Scientist: The target is a SnoaL-like domain-containing protein from Streptosporangiales: MKEHMMSREVAKEPRDLSRLFFERVNAGDVGGVVELFEPDAVSRFPDGTLAVGHDQLRAAFEELVASGVEFSAVDDRPSLVNGDLAMTSRHLPIGDVPVEVARRQADGSWRWVLDWANVLTS

The starting nanobody, numbered sequentially like the target, is: QVQLVESGGGLVQPGGSLRLSCVDSRSLFSLSVMNWYRQAPGKERELVAALISPSNTKYADSVKGRFTISRDNAKNTVYLQMRDLKPEDTAVYYCNLYVHGYPVKDPWGQGTQVTVSS

Co-folded model of the target and the binder:
Amino acid sequence: MKEHMMSREVAKEPRDLSRLFFERVNAGDVGGVVELFEPDAVSRFPDGTLAVGHDQLRAAFEELVASGVEFSAVDDRPSLVNGDLAMTSRHLPIGDVPVEVARRQADGSWRWVLDWANVLTS
Amino acid sequence: QVQLVESGGGLVQPGGSLRLSCVDSRSLFSLSVMNWYRQAPGKERELVAALISPSNTKYADSVKGRFTISRDNAKNTVYLQMRDLKPEDTAVYYCNLYVHGYPVKDPWGQGTQVTVSS
């Protein structure tokens, strides 16, 4: 249970989520990537398949890390925030826009609840 | 790191055909989208074709009906079949990979030159 005893940075603002995702994927930290999502979050991947909940997300991100891919940093566009909900997005150099919905947690941190990886090319 | 190697370019007459290949030295990942881009001299790199899934492909308007993107998973290879080539298709062609909405570090190979001239 070593990971549960370690203090990981939490997303204090919605825009922290994409930075943490990039950093944790590049570090091979699948558990840390999954923690950026709520337990029942839904991700729609580029090929249109869905990952529903932490077990399916973990399986997908284990494959991602095992592929050896390394991501470049990309800055978020300004988040759109209403109360405990935020929409996060970024414009990729290749012309696509990933869009996510995040929710404020009880401790004030943010986690993703919906994730649409390739809105323009889907 | 992802390593993509393009091949199959060359000099061809207008109306001719070429098939470009892009080989990923690692296994293709199910979360990835393979694309073909091209860059003509003095112009920005533009998307030519995307293979999002076996049933979901996208093409630039200028190549629809003439170009076909396909994949052979056994060979870790994506193809761009180009037919009815025109001088306007002259460019360096690049394959590119993106995964889960983020650009892959160093996503471009050296490209393969296609020249269409009479």
């Amino acid at each position: 249970m070593k990971e549960h005893m370690m203090s990981r940075e939490v997303a204090k603002e919605p825009r922290d989520l994409s930075r943490l995702f990039f950093e944790r994927v590049n570090a091979g930290d699948v558990g840390g990537v999954v923690e950026l999502f709520e337990p029942d979050a839904v991700s729609r991947f580029p090929d249109g398949t869905l990952a529903v909940g932490h077990d399916q997300l973990r399986a997908a991100f284990e494959e991602l890390v095992a592929s050896g891919v390394e991501f470049s940093a990309v800055d978020d566009r300004p988040s759109l925030v209403n109360g405990d909900l935020a929409m996060t997005s970024r414009h990729l150099p290749i012309g696509d826009v990933p869009v996510e919905v995040a929710r404020r947690q009880a401790d004030g941190s943010w986690r993703w609840v919906l994730d649409w990886a390739n809105v323009l090319t889907s | 790191q992802v390593q993509l190697v393009e091949s199959g370019g060359g000099l061809v007459q207008p109306g001719g055909s070429l098939r470009l290949s892009c080989v990923d030295s690692r296994s293709l990942f199910s979360l990835s989208v393979m694309n073909w881009y091209r860059q003509a001299p003095g112009k920005e790199r533009e998307l030519v074709a995307a293979l999002i899934s076996p049933s979901n492909t996208k093409y630039a308007d200028s190549v629809k009906g003439r170009f076909t993107i396909s994949r052979d998973n056994a060979k870790n290879t994506v193809y761009l079949q180009m037919r009815d080539l025109k001088p306007e298709d002259t460019a360096v062609y690049y394959c590119n990979l993106y995964v889960h909405g983020y650009p892959v570090k160093d996503p471009w190979g050296q490209g393969t030159q296609v020249t269409v001239s009479s």

All structures and binding outcomes here are computed predictions, and none comes from a measurement.

What happens when the binder takes F29T and H100A together?

Colleague: Computed binding stays about level. In CDR1, T29 keeps the target's E63 but loses L64 and S67. In CDR3, H100 lies against the target's F21, F45 and F61 and hydrogen-bonds to D115, whereas alanine only grazes F21. The contacts don't explain why these losses cost so little. The starting design remains our template.

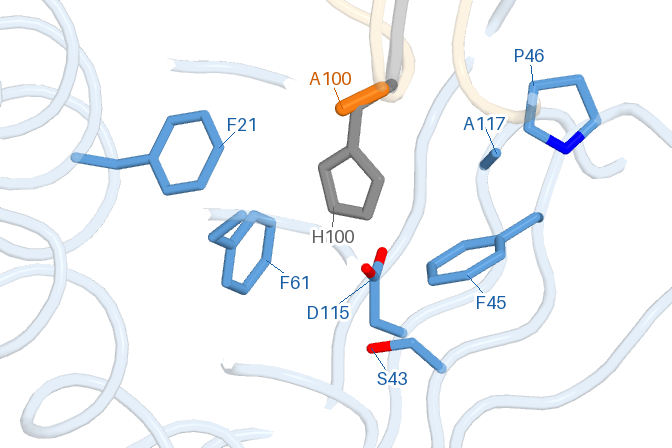
H100A near target F21, F45, F61 and D115, with the old side chain gray, the new one orange and target residues blue. These views use one predicted model apiece and draw its polar contacts as dashes; the text goes by what most predictions agree on, which may be fewer bonds.

Scientist: What about L31Y with K58S?

Colleague: The pair is predicted to be harmless, but no improvement. In CDR1, tyrosine keeps leucine's contacts with target F45 and A60 and trades L64 for E63. In CDR2, serine gives up only a glancing touch on target T121. Binder H100 also loses its hydrogen bond.

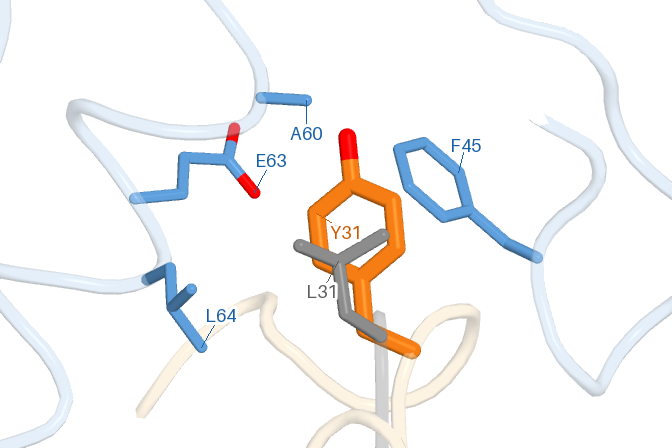
L31Y beside target F45, A60, E63 and L64.

Scientist: And Y102R, in CDR3?

Colleague: The calculation has no clear preference, so tyrosine stays. Its ring rests against target S18, F21, F71 and R90. Arginine contacts F22 and F71 and forms a salt bridge with target E100, a gain perhaps offset by the positive R90 nearby.

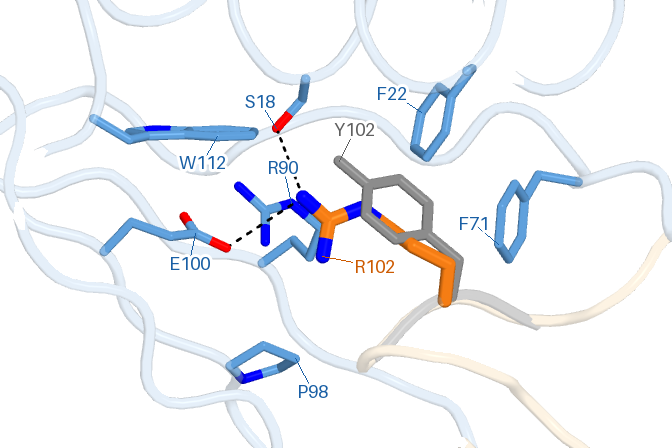
Y102R among target F22, F71, R90 and E100.

Scientist: How does Y102F compare?

Colleague: It is predicted to stabilize the complex and becomes the template. Phenylalanine keeps tyrosine's partners and adds target V74, while binder P54 gains contact with target D47. This largely nonpolar site may suit the ring better without a hydroxyl.

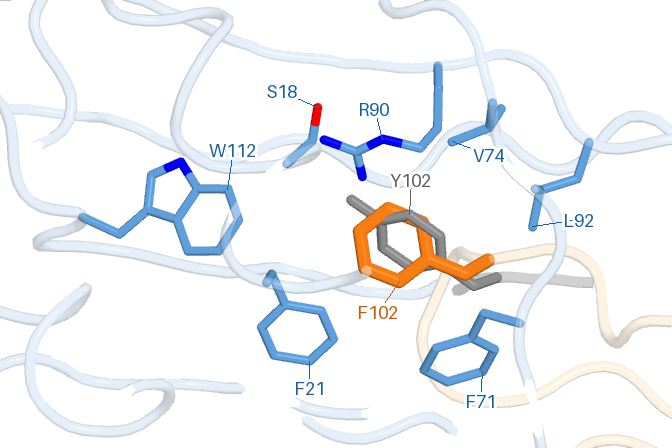
Y102F among target S18, F21, F71, V74 and R90.

Scientist: What do V99M and F102V do to that template?

Colleague: Computed binding goes down sharply. In the template, V99 touches target L64 and F71, and F102 also leans on F71. The mutant cannot be placed reliably, so its contacts are unknown. Losing the ring or crowding position 99 could be responsible.

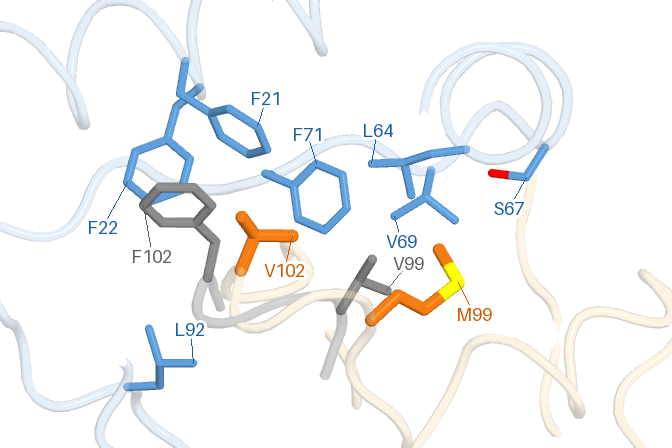
F102V and V99M with target F21, F22, L64 and F71.

Scientist: And L31E alone?

Colleague: It is strongly disfavored by the calculation, and no dependable bound arrangement emerges. Leucine sits on the nonpolar patch around target F45 and L64, where burying a carboxylate is probably costly.

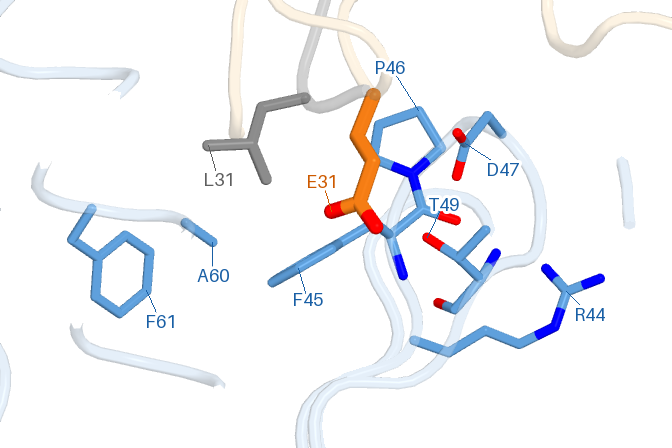
L31E laid onto the template's pose, near target F45, P46, D47 and A60.

Scientist: What does I52N do in CDR2?

Colleague: It is predicted to be neutral and isn't kept. Asparagine retains target T121 but loses N118. Neighboring binder residues let go of target D47 and the T121 backbone, while binder N35 and L47 reach target I94, possibly compensating.

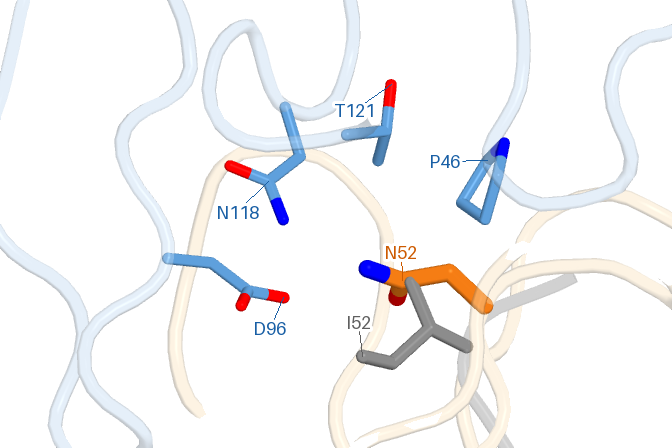
I52N near target P46, N118 and T121.

Scientist: How about N56S with H100I?

Colleague: Computed binding hardly moves, and the template stands. Serine preserves asparagine's hydrogen bond to the backbone of target T121. Isoleucine touches target F61, giving up histidine's contacts with F21, F45 and D115. Again, histidine seems dispensable.

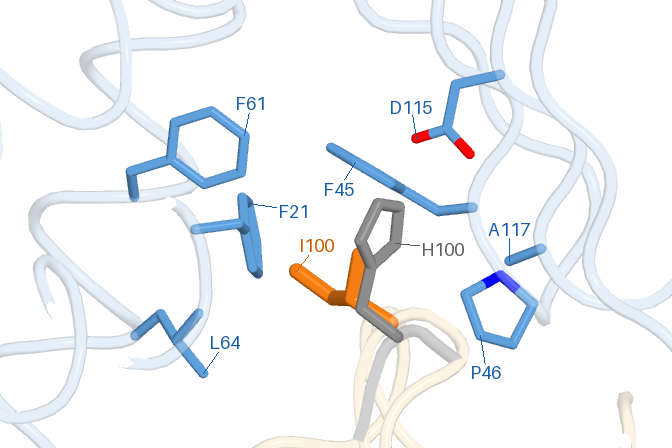
H100I among target F21, F45, F61 and D115.

Scientist: What about H100Y with G101E?

Colleague: This mutant is predicted to stabilize the complex greatly, and both mutations enter the template. Y100 keeps target F21, F45 and the D115 hydrogen bond, and adds F61 and A117. Where glycine only skims the surface, E101 meets target P98 and A117 and forms a salt bridge with R90, despite the target's acidic E100 and D115 nearby. Binder N35, L47 and A50 also gain contact with target I94. Fuller packing probably helps, but neither mutation can take the credit alone.

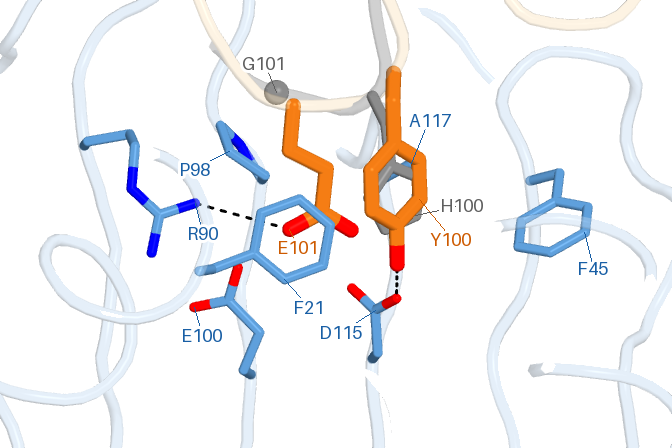
H100Y and G101E with target F21, F45, R90, P98, D115 and A117.

Scientist: What follows from E101Y?

Colleague: It is predicted to be very harmful. Tyrosine abandons target R90, P98 and A117 for F21, F61 and a hydrogen bond to D115, all partners of binder Y100 in the template. The new contacts with target I94 vanish too, suggesting that the bulky ring shifts the binder.

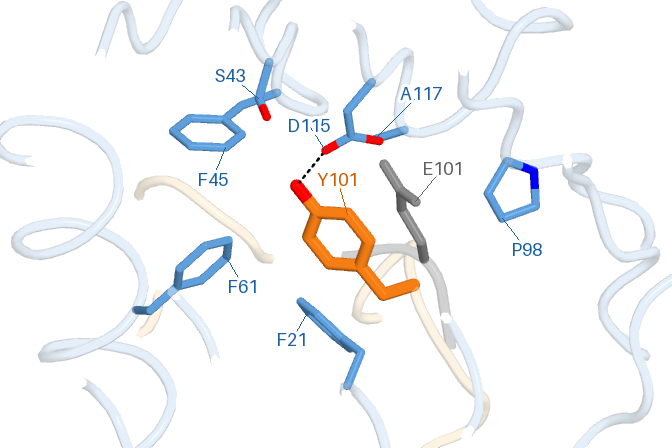
E101Y near target F21, F61, P98 and D115.

Scientist: And I52M together with V99T?

Colleague: Computed binding goes down. Methionine keeps target T121 but loses isoleucine's contacts with P46 and I94. Threonine still touches target F71, though it brings a hydroxyl to a nonpolar spot. Binder E101 also slips off target P98 and A117. Either mutation could be to blame.

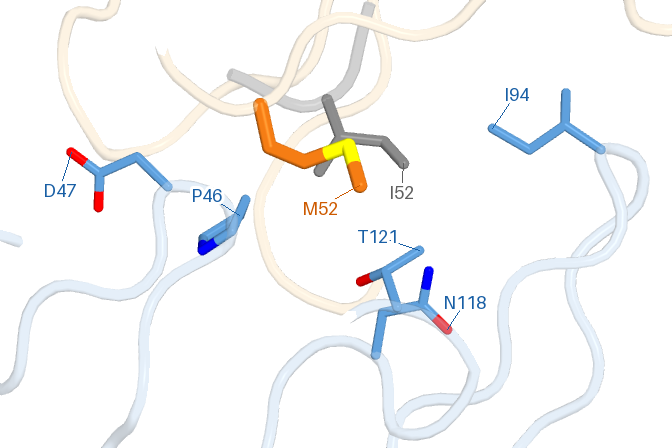
I52M beside target P46, I94 and T121.

Scientist: How does E101V fare?

Colleague: The calculation rates it about equal, so glutamate stays. Valine retains target P98 and A117, shedding both the salt bridge and the nearby like charges. Those effects may cancel, and fit seems to matter more here than charge.

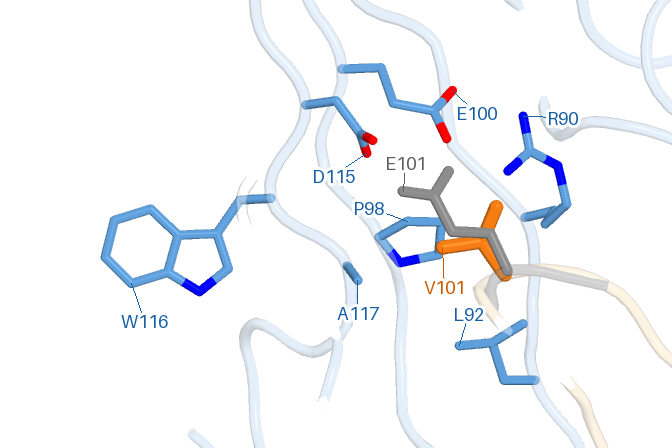
E101V among target R90, P98, E100, D115 and A117.

Scientist: What about K105V, further along CDR3?

Colleague: It is predicted to be harmless, without enough benefit to keep. Valine loses lysine's contacts with target F71 and S72, but still touches E70 and keeps the backbone-to-backbone hydrogen bond with it. That bond needs no particular side chain, which may explain the tolerance.

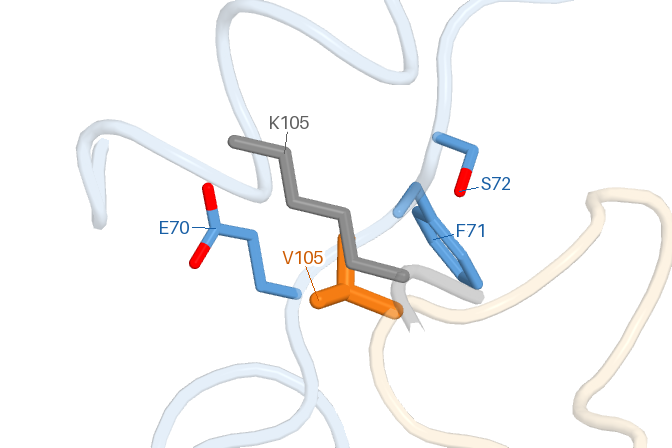
K105V alongside target E70, F71 and S72.

Scientist: And L31I with N96D?

Colleague: Together they are predicted to destabilize the complex severely. Isoleucine holds target F45 but loses L64. In CDR3, aspartate gives up a faint contact with target P93, and binder L47 and A50 leave target I94. The altered branching or the new charge might disturb the fit, but this mutant can't separate them.

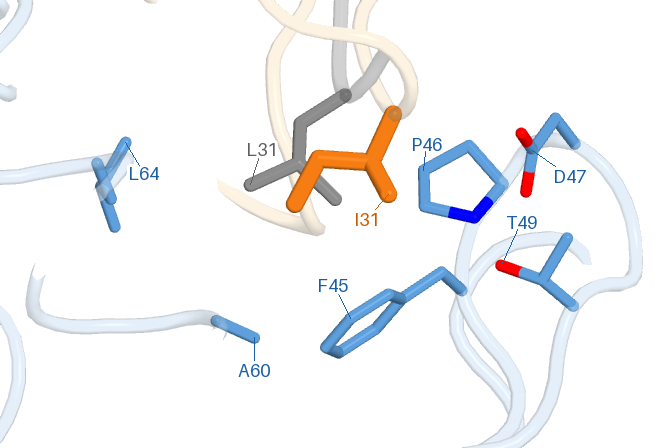
L31I near target F45, A60 and L64.

Scientist: What does Y98G do?

Colleague: It is disfavored by the calculation. This CDR3 tyrosine covers target L92, P93 and I94, while glycine makes no lasting contact. Binder P103 also loses its backbone hydrogen bond to target S72, so removing the ring may loosen the loop as well.

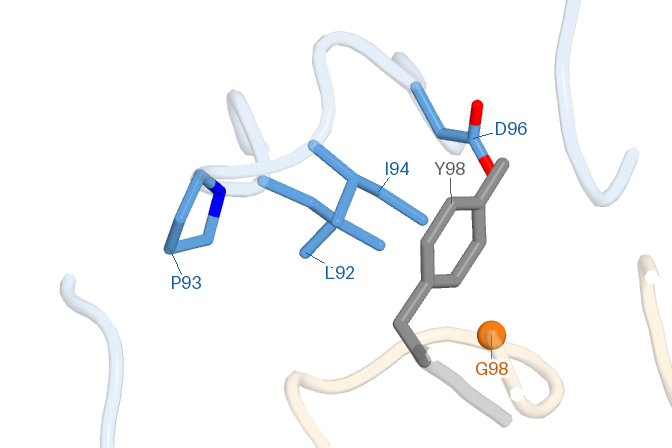
Y98G beside target L92, P93, I94 and D96.

Scientist: And L31M?

Colleague: Computed binding goes up, and the mutation is kept. Methionine stays on target F45 and exchanges L64 for P46 and A60. Its flexible, unbranched side chain may follow this nonpolar surface more closely.

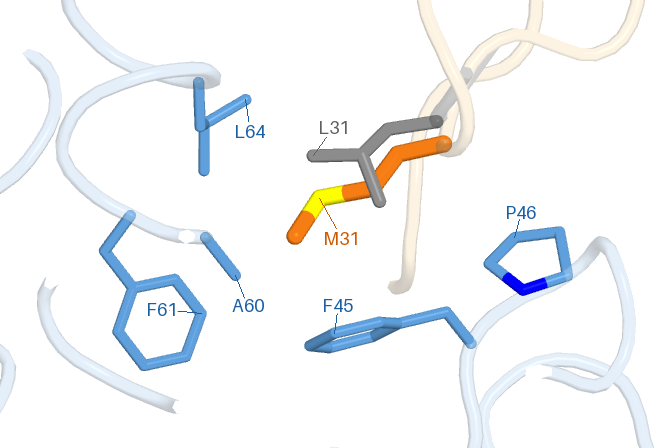
L31M among target F45, P46, A60 and L64.

Scientist: Which design comes out best overall?

Colleague: The one carrying L31M, H100Y, G101E and Y102F. The calculation favors it greatly over the start, with moderate confidence in its interface: QVQLVESGGGLVQPGGSLRLSCVDSRSLFSMSVMNWYRQAPGKERELVAALISPSNTKYADSVKGRFTISRDNAKNTVYLQMRDLKPEDTAVYYCNLYVYEFPVKDPWGQGTQVTVSS

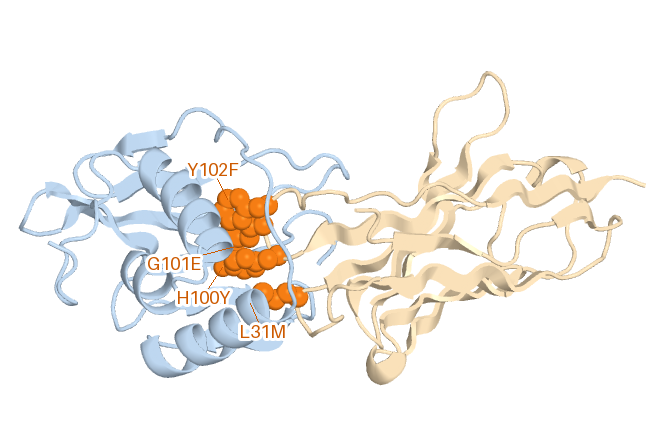
The whole final complex, with the target pale blue, the binder pale orange and side chains that differ from the start as orange spheres.

Scientist: So what does this target want from a binder?

Colleague: The predictions favor an aromatic CDR3: Y98 against target L92 and I94, Y100 among target F21, F45 and F61 with a hydrogen bond to D115, and F102 against target F21, F71 and V74. They favor a moderately sized residue at binder position 101, either glutamate or valine, and a flexible nonpolar one at 31, preferably methionine. Binder I52 and V99 supply further nonpolar contacts, while P103 and K105 pair with the target's backbone at S72 and E70.

The predictions argue against glutamate at binder position 31, a bulky ring at 101 and stripping the side chain from 98. They also disfavor V99M with F102V, I52M with V99T, and L31I with N96D, though those warnings apply only to the pairs.